# Substitutions in an Antibody Fv Against an ArsR Family Transcriptional Regulator

The target is an ArsR family transcriptional regulator from Bacteria, and the binder is an antibody Fv with a heavy and a light chain. Residues are numbered sequentially along each chain shown.

Target sequence: MNKGELRLVTFFKLLGDESKFKIVSALKNGEKCVCVIYKELGLDQTLVSHHLSALKKIGLINGRKTGRWVYYSLNKGAFKEIEDIYGDILGVKSMKEVQSINCADKD

Starting design: VH: EVQLVESGGGLVQPGGSLRLSCAASGFTLSDYDMHWVRQATGKGLEWVSGIDTGGSPSYPDSVKGRFTISRENAKNSLYLQMNSLRAGDTAVYYCARDDWTPLPPYQGNEVWGQGTTVTVSS VL: DIQMTQSPSTLSASVGDRVTITCRASQSVYKFLAWYQQKPGKAPKLLIYKASSLQSGVPSRFSGSGSGTEFTLTISSLQPDDFATYYCKQDLDGWTFGQGTKVEIK

Folding the sequences together gives this model.
């Protein structure tokens, strides 16, 4: 696999986790700190902090430090890159027309 | 310190063979994609081989079938076996660590050696 | 193989000029593109990775932009240390370098 394919696989592995998906969805409306995120989602604070660390490591979110707080936001450029890779590999416009084929071997 | 040191360059006749080595220090070589890049005097950079963390090699058409990249994890070293050498293979050969890793931390800083010179001449 | 075409091949400029170098890929490389500076007798120096990310220790007058097939390296105000040859490189699938752009004193 090339680097684009590996990035897409990593993205799916991360966002296949329901809690990480919910965190990303919550950040679509603007930056939030950990306390806002876990309260809005009804998730454990330690779990949310761990997921934010994982999402930041892969570059899907940014952290902005203000005093003793960190505000997280989506990395729009990273999501755009993933959208472009997805479109080329798995997007509907990249799919061939369905044509009937028959298996030659019954075993 | 993170460092790459190439060796094994020299003068060789057309049709001959040469093996280049690249010793890595300050990091585990098998955790990174690794590359060989060459540059003839007064010319541009040319990628000649890569090896991924799984050990899968890749080559451009210009050297495929003649060059073989390999690594020896016990020695933390990368190799380039060059066979059927031609005058056009004369260059400085660089070893480079890719700035991408497939494992956390995902950040890689690209690292280059100082190069080793290969001269193919009768 | 993915092909990379740089333009111009040679560029004459004065200190203080804004310099722009372009790089075109034969197919989309998304943001898997890097820019290098090379001076004679030295290994290439990474300037920009992931199309627009500035490498540590590189002056902020260097910037990169683009995605897909079209990319630019910009030097906002050319300095004496910036007279060198510049290369783009795709790293989506193997590596491919552009042919280089020599930036010379006018």
């Amino acid at each position: 696999m090339n680097k684009g394919e590996l990035r897409l696989v990593t993205f799916f592995k991360l966002l296949g986790d329901e809690s990480k998906f919910k965190i990303v969805s919550a950040l679509k409306n603007g930056e939030k700190c950990v306390c806002v995120i876990y309260k809005e989602l009804g998730l454990d604070q330690t779990l949310v902090s761990h997921h934010l660390s994982a999402l930041k490591k892969i570059g899907l979110i940014n952290g902005r430090k203000t005093g003793r707080w960190v505000y997280y936001s989506l990395n729009k450029g990273a999501f755009k890159e993933i959208e472009d890779i997805y479109g080329d590999i798995l997007g509907v416009k990249s799919m061939k027309e369905v044509q009937s084929i028959n298996c030659a071997d019954k075993d | 310190e993170v460092q790459l040191v190439e060796s094994g360059g020299g003068l060789v006749q057309p049709g001959g063979s040469l093996r280049l080595s690249c010793a890595a220090s300050g990091f585990t070589l098998s955790d990174y994609d690794m590359h060989w890049v060459r540059q003839a005097t007064g010319k541009g950079l040319e990628w000649v081989s890569g090896i991924d963390t799984g050990g899968s090699p890749s080559y451009p058409d210009s050297v495929k079938g003649r060059f073989t990249i390999s690594r020896e994890n016990a020695k933390n070293s990368l190799y380039l076996q060059m066979n059927s050498l031609r005058a056009g293979d004369t260059a400085v050969y660089y070893c480079a660590r890719d700035d991408w890793t497939p494992l956390p931390p995902y950040q890689g800083n690209e690292v280059w050696g100082q190069g080793t010179t290969v001269t193919v001449s009768s | 193989d993915i092909q990379m075409t740089q333009s111009p091949s040679t560029l004459s400029a004065s200190v203080g000029d804004r310099v722009t170098i372009t790089c075109r890929a034969s197919q989309s490389v998304y943001k898997f593109l890097a820019w290098y500076q090379q001076k004679p007798g030295k290994a290439p120096k990474l300037l920009i990775y992931k199309a627009s990310s500035l490498q540590s220790g590189v002056p902020s007058r260097f910037s990169g932009s683009g995605s897909g097939t079209e990319f630019t390296l910009t030097i906002s105000s050319l300095q004496p240390d910036d007279f060198a040859t510049y290369y783009c490189k795709q790293d989506l699938d193997g590596w491919t370098f552009g042919q280089g752009t020599k930036v010379e004193i006018k």

The structures and the binding outcomes reported here all come from computation; none was measured in an experiment.

## 1. Light Y30H/L92R

The starting design serves as the first working design. Light Y30, in CDR-L1, lies against target D84, I85 and D88 and hydrogen-bonds to D88. Light L92, in CDR-L3, rests on target N2 and shares a backbone-to-backbone hydrogen bond with K3. The round replaces them with histidine and arginine.

Carrying Y30H/L92R, the binder is predicted to attach less firmly, so the working design is unchanged. H30 keeps D88 and I85 but loses D84. R92 keeps its earlier contacts and adds a salt bridge with D88, while heavy P102 gains a backbone hydrogen bond to R7. These gains do not explain the loss. One possible cost is the positive charge that arginine brings close to K3.

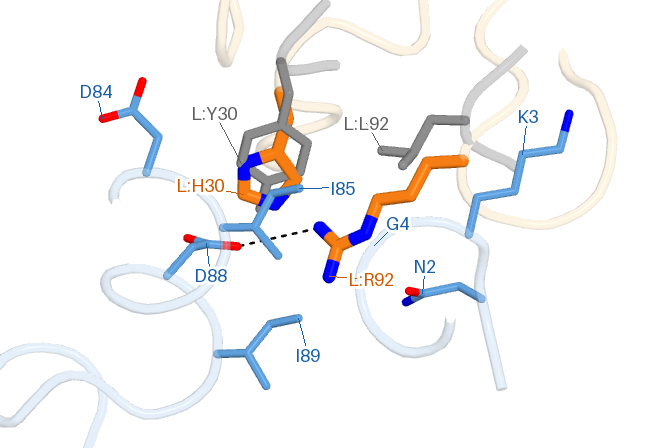
Close-up of light Y30H and L92R near target N2, K3, D84, I85 and D88, with the old side chains in gray, the new ones in orange and the target's residues in blue. In every panel, a dashed line is a polar contact in that particular model; only those that persist from model to model count as bonds in the text.

## 2. Light Y30V/F32D

Light Y30 is substituted again, this time by valine. Light F32, also in CDR-L1, sits against target K3 and G4 and becomes aspartate.

After Y30V/F32D, the binder is predicted to show a loss in affinity relative to the running best, and neither substitution is kept. The model finds no dependable placement for V30 or D32 against the target. Both aromatic rings are gone, which probably strips away much of the surface that CDR-L1 offers, although the pair cannot show which change costs more.

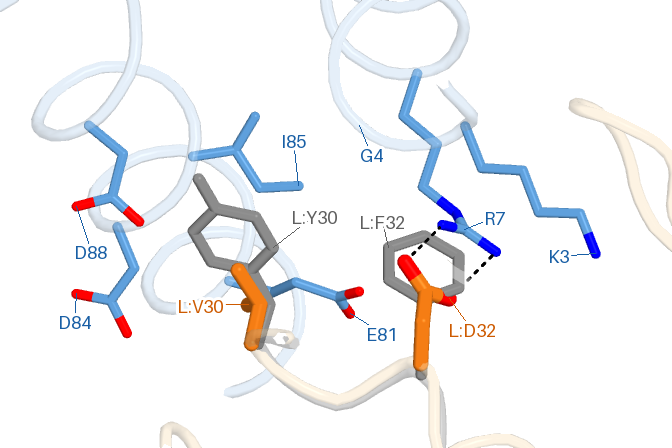
Close-up of light Y30V and F32D near target K3, G4, D84, I85 and D88.

## 3. Light Y30F

This round changes Y30 alone. Phenylalanine keeps the aromatic ring of tyrosine but lacks the hydroxyl group, and so cannot make the side-chain hydrogen bond to target D88.

Against the running best, the Y30F variant is predicted to tie on affinity, and the working design retains its tyrosine. F30 still covers D84, I85 and D88, and heavy P104 now touches target R7. The likely reading is that the ring's contact with the helix matters more here than the hydrogen bond to D88.

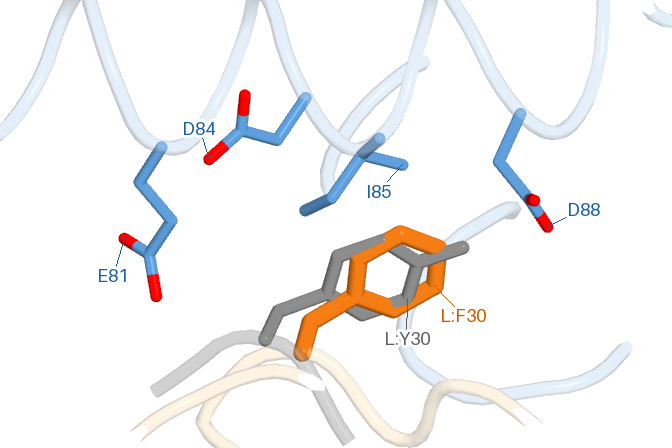
Close-up of light Y30F near target E81, D84, I85 and D88.

## 4. Light Y30D

The same tyrosine, with its contacts to D84, I85 and D88, is now replaced by aspartate, a much smaller side chain that carries a negative charge.

Y30D is worth a look, because it is predicted to impair binding to the target; the working design stands. D30 has no reliably modelled position at the interface. The neighbouring target residues include the acids D84 and D88, so repulsion between like charges is a plausible reason, added to the loss of the ring.

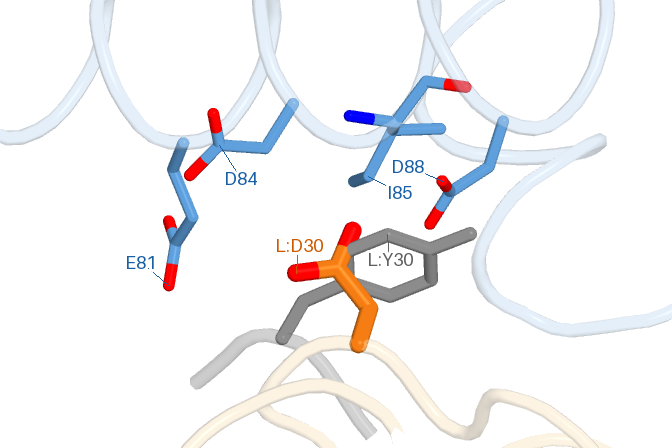
Close-up of light Y30D near target E81, D84, I85 and D88.

## 5. Light K31L/L92V

Light K31, in CDR-L1, only grazes target E81 in the working design. It becomes leucine. L92, which covers N2 and pairs with K3 through the backbone, becomes valine.

Carrying K31L/L92V, the binder is expected to attach less firmly, and the working design does not change. L31 makes fuller contact with E81 than the lysine did. V92 keeps the backbone hydrogen bond with K3 but no longer rests on N2, perhaps because valine is the shorter side chain. The round does not separate the two effects.

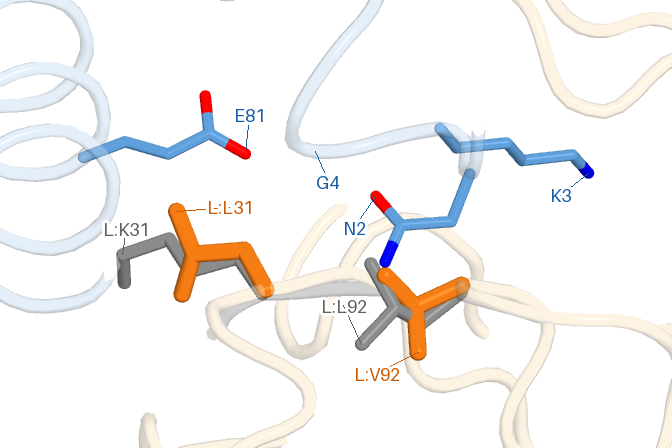
Close-up of light K31L and L92V near target N2, K3, G4 and E81.

## 6. Heavy D98G with Light L92V

Heavy D98, in CDR-H3, forms a salt bridge with target K3. Glycine takes its place, removing the side chain altogether. Light L92V appears again beside it.

After heavy D98G and light L92V, the binder is predicted to show a loss in affinity relative to the running best, so neither is carried forward. G98 has no lasting contact with the target, and V92 again gives up N2 while keeping its backbone bond to K3. Heavy P105 picks up contact with R7. Losing a negative charge opposite K3 may well contribute, but L92V is present too and the blame cannot be divided.

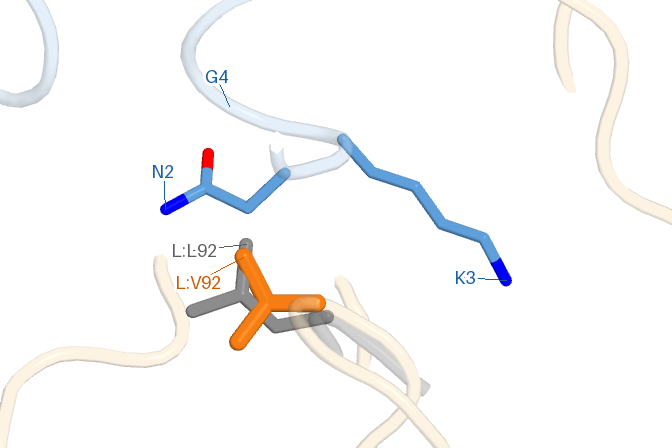
Close-up of light L92V near target N2, K3 and G4.

## 7. Heavy L29F with Light Q55E

Heavy L29, in CDR-H1, and light Q55, in CDR-L2, have no lasting contact with the target. The first becomes phenylalanine, the second glutamate.

Against the running best, the variant with heavy L29F and light Q55E is predicted to tie on affinity, and the working design stays as it is. F29 and E55 also remain clear of the target. With no contact before or after, a larger ring or an added negative charge probably has little to act on at these positions.

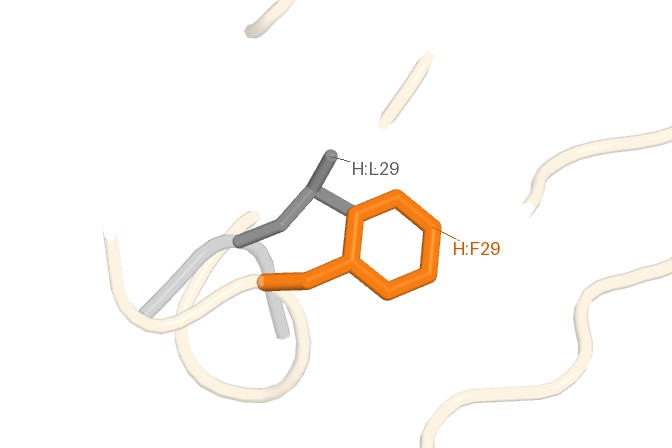
Close-up of heavy L29F, where no target residue is close enough to be drawn.

## 8. Light F32N

F32, which sits against target K3 and G4, is changed here on its own. Asparagine is smaller and polar, with no ring.

F32N is worth a look, because it is predicted to impair binding to the target; the phenylalanine remains in the working design. The model cannot place N32 with confidence. Since nothing else is altered, the loss belongs to this position, and the likely cause is the missing bulk and nonpolar surface of phenylalanine.

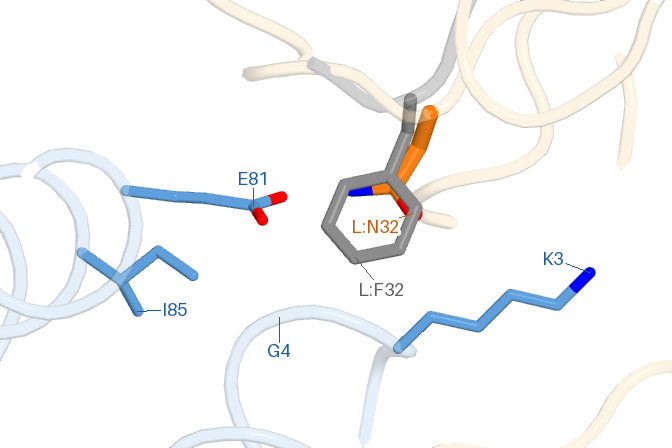
Close-up of light F32N near target K3, G4, E81 and I85.

## 9. Light D91G/G94R

Light D91, in CDR-L3, makes a salt bridge with target K3. It becomes glycine, while G94 in the same loop, which has no lasting target contact, becomes arginine.

Carrying D91G/G94R, the binder is predicted to attach with equal firmness, and the working design is kept. G91 replaces the salt bridge with a hydrogen bond from its own backbone to K3, and R94 stays away from the target. That backbone bond may compensate for the lost charge pairing, though an effect of R94 cannot be excluded.

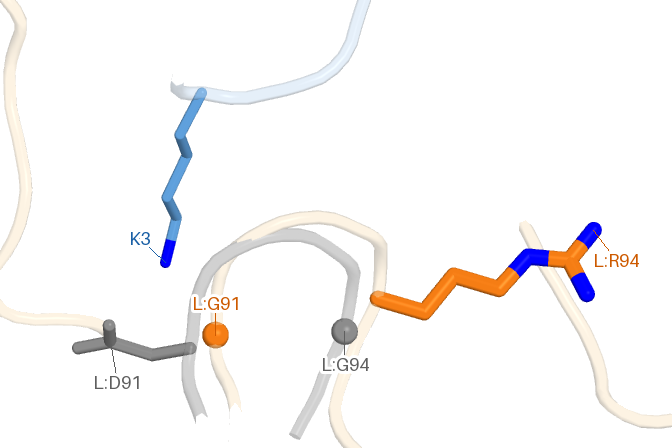
Close-up of light D91G and G94R near target K3.

## 10. Light F32Q/D93I

F32 is now replaced by glutamine, which is polar and has no ring. In CDR-L3, light D93, which rests on target N2, becomes isoleucine.

After F32Q/D93I, the binder is predicted to show a loss in affinity relative to the running best, leaving the working design in place. Q32 makes only slight contact with K3 and E81, whereas I93 still covers N2. Light K50 also comes close to R7, setting two positive charges near each other. The weakened contact at 32 is a likely contributor, in keeping with F32N alone.

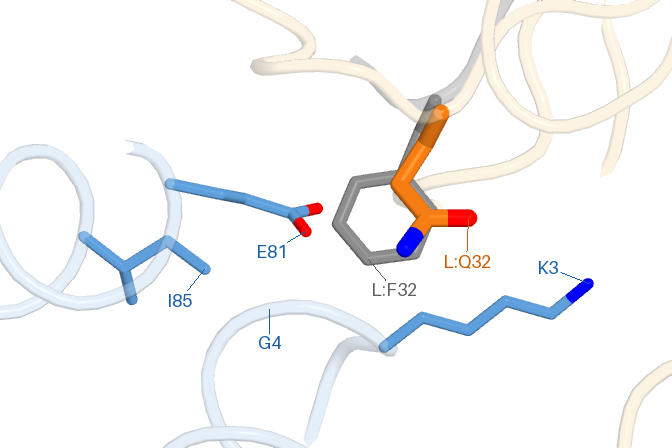
Close-up of light F32Q near target K3, G4, E81 and I85.

## 11. Heavy Y106I

Heavy Y106 belongs to CDR-H3 but has no lasting contact with the target. Isoleucine removes its ring and hydroxyl group and leaves a nonpolar side chain.

Against the running best, the Y106I variant is predicted to tie on affinity, and the working design keeps tyrosine. I106 makes no lasting contact either. The position probably lies outside the part of the loop that does the binding.

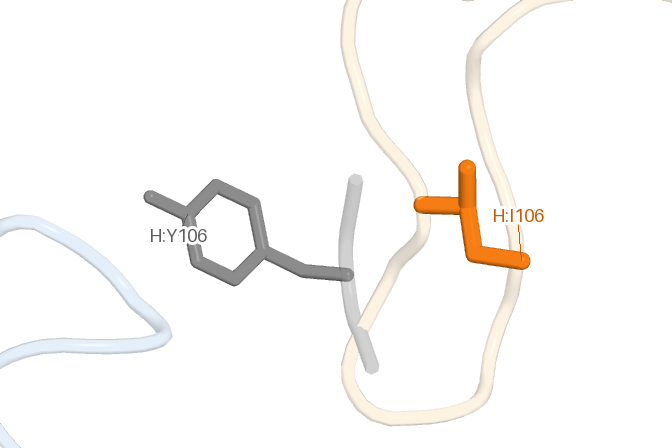
Close-up of heavy Y106I, with the old binder laid onto the new pose and no target residue close enough to be drawn.

## 12. Heavy W100E with Light F32H

Heavy W100, in CDR-H3, lies against target K3 and becomes glutamate. Light F32, which touches K3 and G4, becomes histidine, a smaller and more polar ring.

The pairing of heavy W100E with light F32H is worth a look, because it is predicted to impair binding to the target severely. The working design is untouched. Neither new residue has a trustworthy placement. Glutamate could in principle attract K3, so the loss of broad aromatic surface seems the likelier problem, but the two substitutions are not separated.

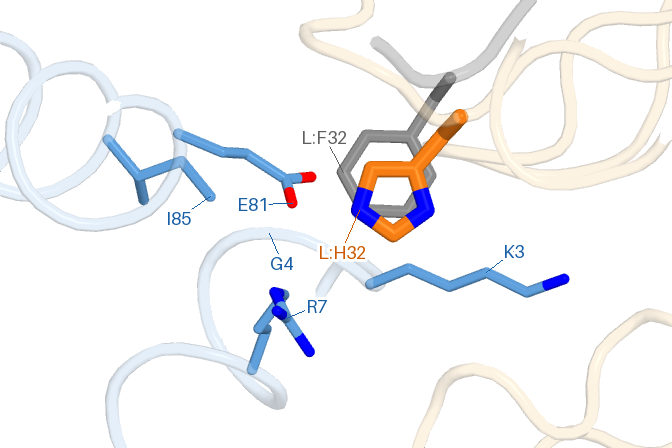
Close-up of light F32H near target K3, G4, R7, E81 and I85.

## 13. Light L92W/D93K

Both CDR-L3 residues that rest on target N2 change together. L92, which also bonds to K3 through its backbone, becomes tryptophan, and D93 becomes lysine.

Carrying L92W/D93K, the binder is predicted to attach far less firmly, and the working design remains. Neither W92 nor K93 settles into a dependable position. Tryptophan may be too bulky for the place leucine occupies, but the lysine changes the local charge as well, so the cause stays open.

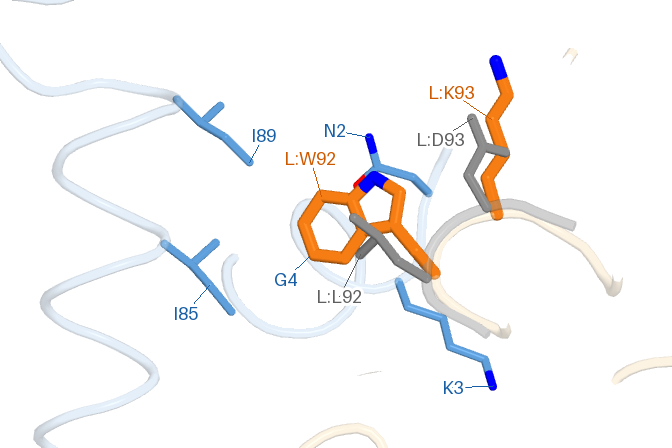
Close-up of light L92W and D93K near target N2, K3, G4, I85 and I89.

## 14. Heavy Y106D

Heavy Y106, without lasting target contact, is substituted once more. Aspartate is smaller than tyrosine and negatively charged.

After Y106D, the binder is predicted to show parity in affinity with the running best, and the tyrosine is retained. D106 has no lasting contact with the target. As with isoleucine, the chemistry of this side chain probably matters little because it does not take part in the interface.

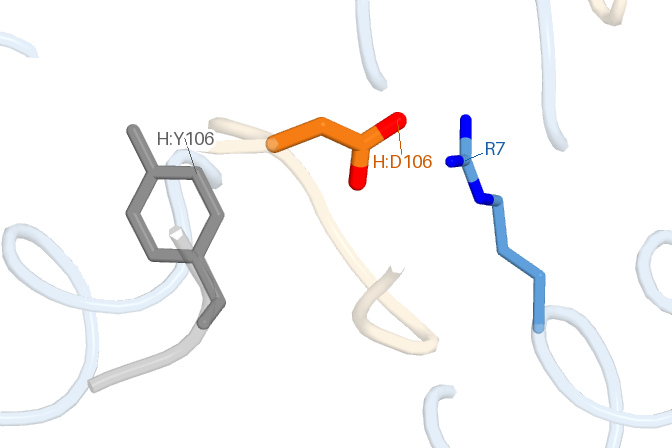
Close-up of heavy Y106D near target R7, with the old binder laid onto the new pose.

## 15. Light K31S

Light K31, which only grazes target E81, becomes serine, a short, polar and uncharged residue.

Against the running best, the K31S variant is predicted to win on affinity, and S31 enters the working design. Serine hydrogen-bonds to E81 through both its backbone and its side chain, and the neighbouring Y30 now reaches E81 too. A small polar residue probably suits this acidic position because it can hydrogen-bond without crowding it.

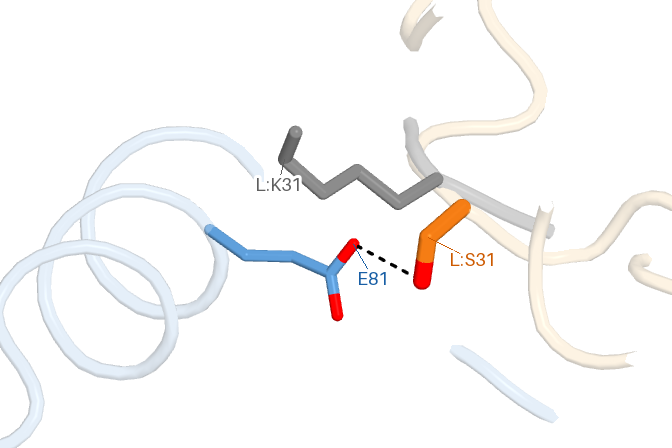
Close-up of light K31S near target E81.

## 16. Light Y30M

In the new working design, light Y30 covers target E81, D84, I85 and D88 and hydrogen-bonds to D88. Methionine is nonpolar and flexible, with no ring.

Y30M is worth a look, because it is predicted to impair binding to the target; the working design keeps Y30 beside S31. M30 touches I85, D88 and I89 but loses E81 and D84. The hydrogen bonds from S31 to E81 disappear, as does the contact between heavy P104 and K57. Light S28 gains a hydrogen bond to D88, and F32 reaches I85. A flexible chain probably replaces the broad tyrosine ring poorly.

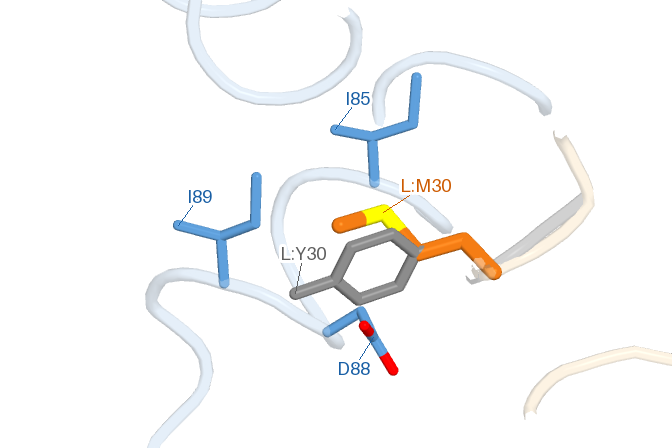
Close-up of light Y30M near target I85, D88 and I89, with the old binder laid onto the new pose.

## 17. Heavy L103W/P104Q

Two neighbours in CDR-H3 change together. Heavy L103 only brushes target I58 and becomes tryptophan. Heavy P104 rests on K57 and becomes glutamine.

Carrying L103W/P104Q, the binder is predicted to attach more firmly, and both substitutions join the working design. W103 lies against T10, K13 and L14, while Q104 has only a light touch on K57. Heavy P102 gains contact with L6, and P105 with I58. The large aromatic surface of tryptophan is a likely source of the gain, though Q104 was not tested apart from it.

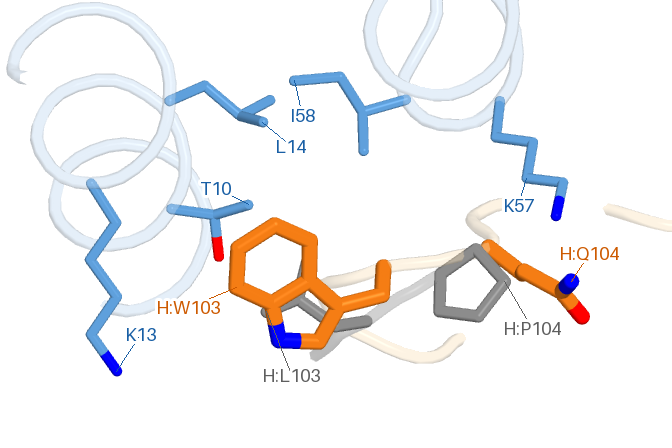
Close-up of heavy L103W and P104Q near target T10, K13, L14, K57 and I58.

## 18. Heavy N109G with Light D91S

Heavy N109, in CDR-H3, has no lasting target contact and becomes glycine. Light D91, which makes a salt bridge with target K3, becomes serine.

After heavy N109G and light D91S, the binder is predicted to show a gain in affinity over the running best, and both are carried forward. S91 bonds to K3 through its backbone, as G91 did, and G109 stays off the target. Heavy W100 now reaches R7, while light F32 loses G4. The contacts do not settle why the pair improves on its predecessor, nor which member matters.

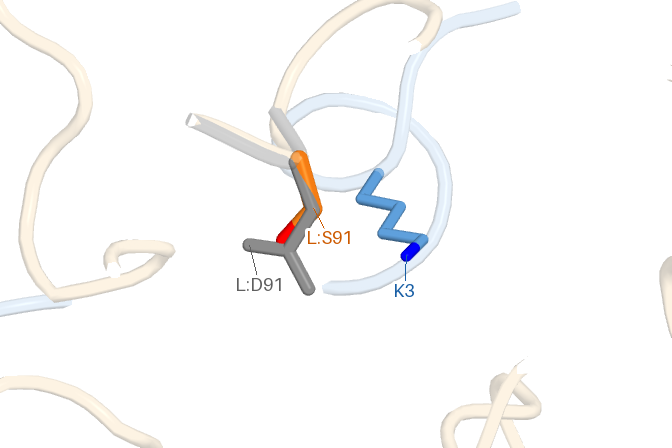
Close-up of light D91S near target K3.

## The Final Design

The last working design is the overall best, and its predicted affinity is far above that of the starting design. It carries heavy L103W, P104Q and N109G with light K31S and D91S.

Final design: VH: EVQLVESGGGLVQPGGSLRLSCAASGFTLSDYDMHWVRQATGKGLEWVSGIDTGGSPSYPDSVKGRFTISRENAKNSLYLQMNSLRAGDTAVYYCARDDWTPWQPYQGGEVWGQGTTVTVSS VL: DIQMTQSPSTLSASVGDRVTITCRASQSVYSFLAWYQQKPGKAPKLLIYKASSLQSGVPSRFSGSGSGTEFTLTISSLQPDDFATYYCKQSLDGWTFGQGTKVEIK

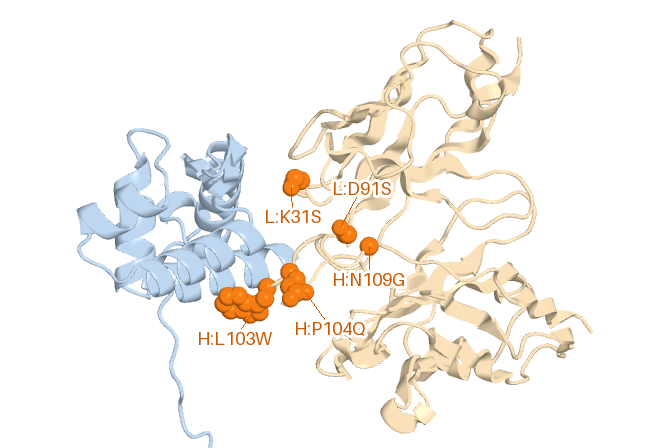
The whole final complex, with the target in pale blue, the binder in pale orange and the side chains that differ from the start shown as orange spheres.

## What This Target Wants from a Binder

The predictions favour a binder that lays aromatic surface along the target's helices and places polar groups where they can pair with its charged residues.

On the light chain, position 30 calls for an aromatic ring against D84, I85 and D88. Tyrosine and phenylalanine are predicted to be equivalent, whereas aspartate and methionine each weaken binding on their own. Position 32 favours phenylalanine against K3: asparagine alone is worse, and aspartate, glutamine and histidine all appear in losing pairs. Position 31 favours serine, which hydrogen-bonds to E81.

In CDR-L3, L92 and D93 are best left alone, since every variant that changes them is predicted to lose, though always alongside another substitution. Position 91 does not need its acid: glycine and serine both bond to K3 through the backbone, in pairs that tie and win respectively.

On the heavy chain, W100 offers broad contact with K3, L6 and R7, and W103 covers T10, K13 and L14. Large aromatic residues are therefore the favoured choice at both, although the evidence comes from paired substitutions. D98 is worth keeping for its salt bridge with K3, with the same reservation. Heavy Y106 tolerates isoleucine or aspartate, so it offers little leverage.

The changes to avoid are small or polar replacements for the aromatic residues at the interface, and negative charge at light position 30, beside the acidic helix. A new contact is not enough by itself, because several variants gain one and are still predicted to bind less well.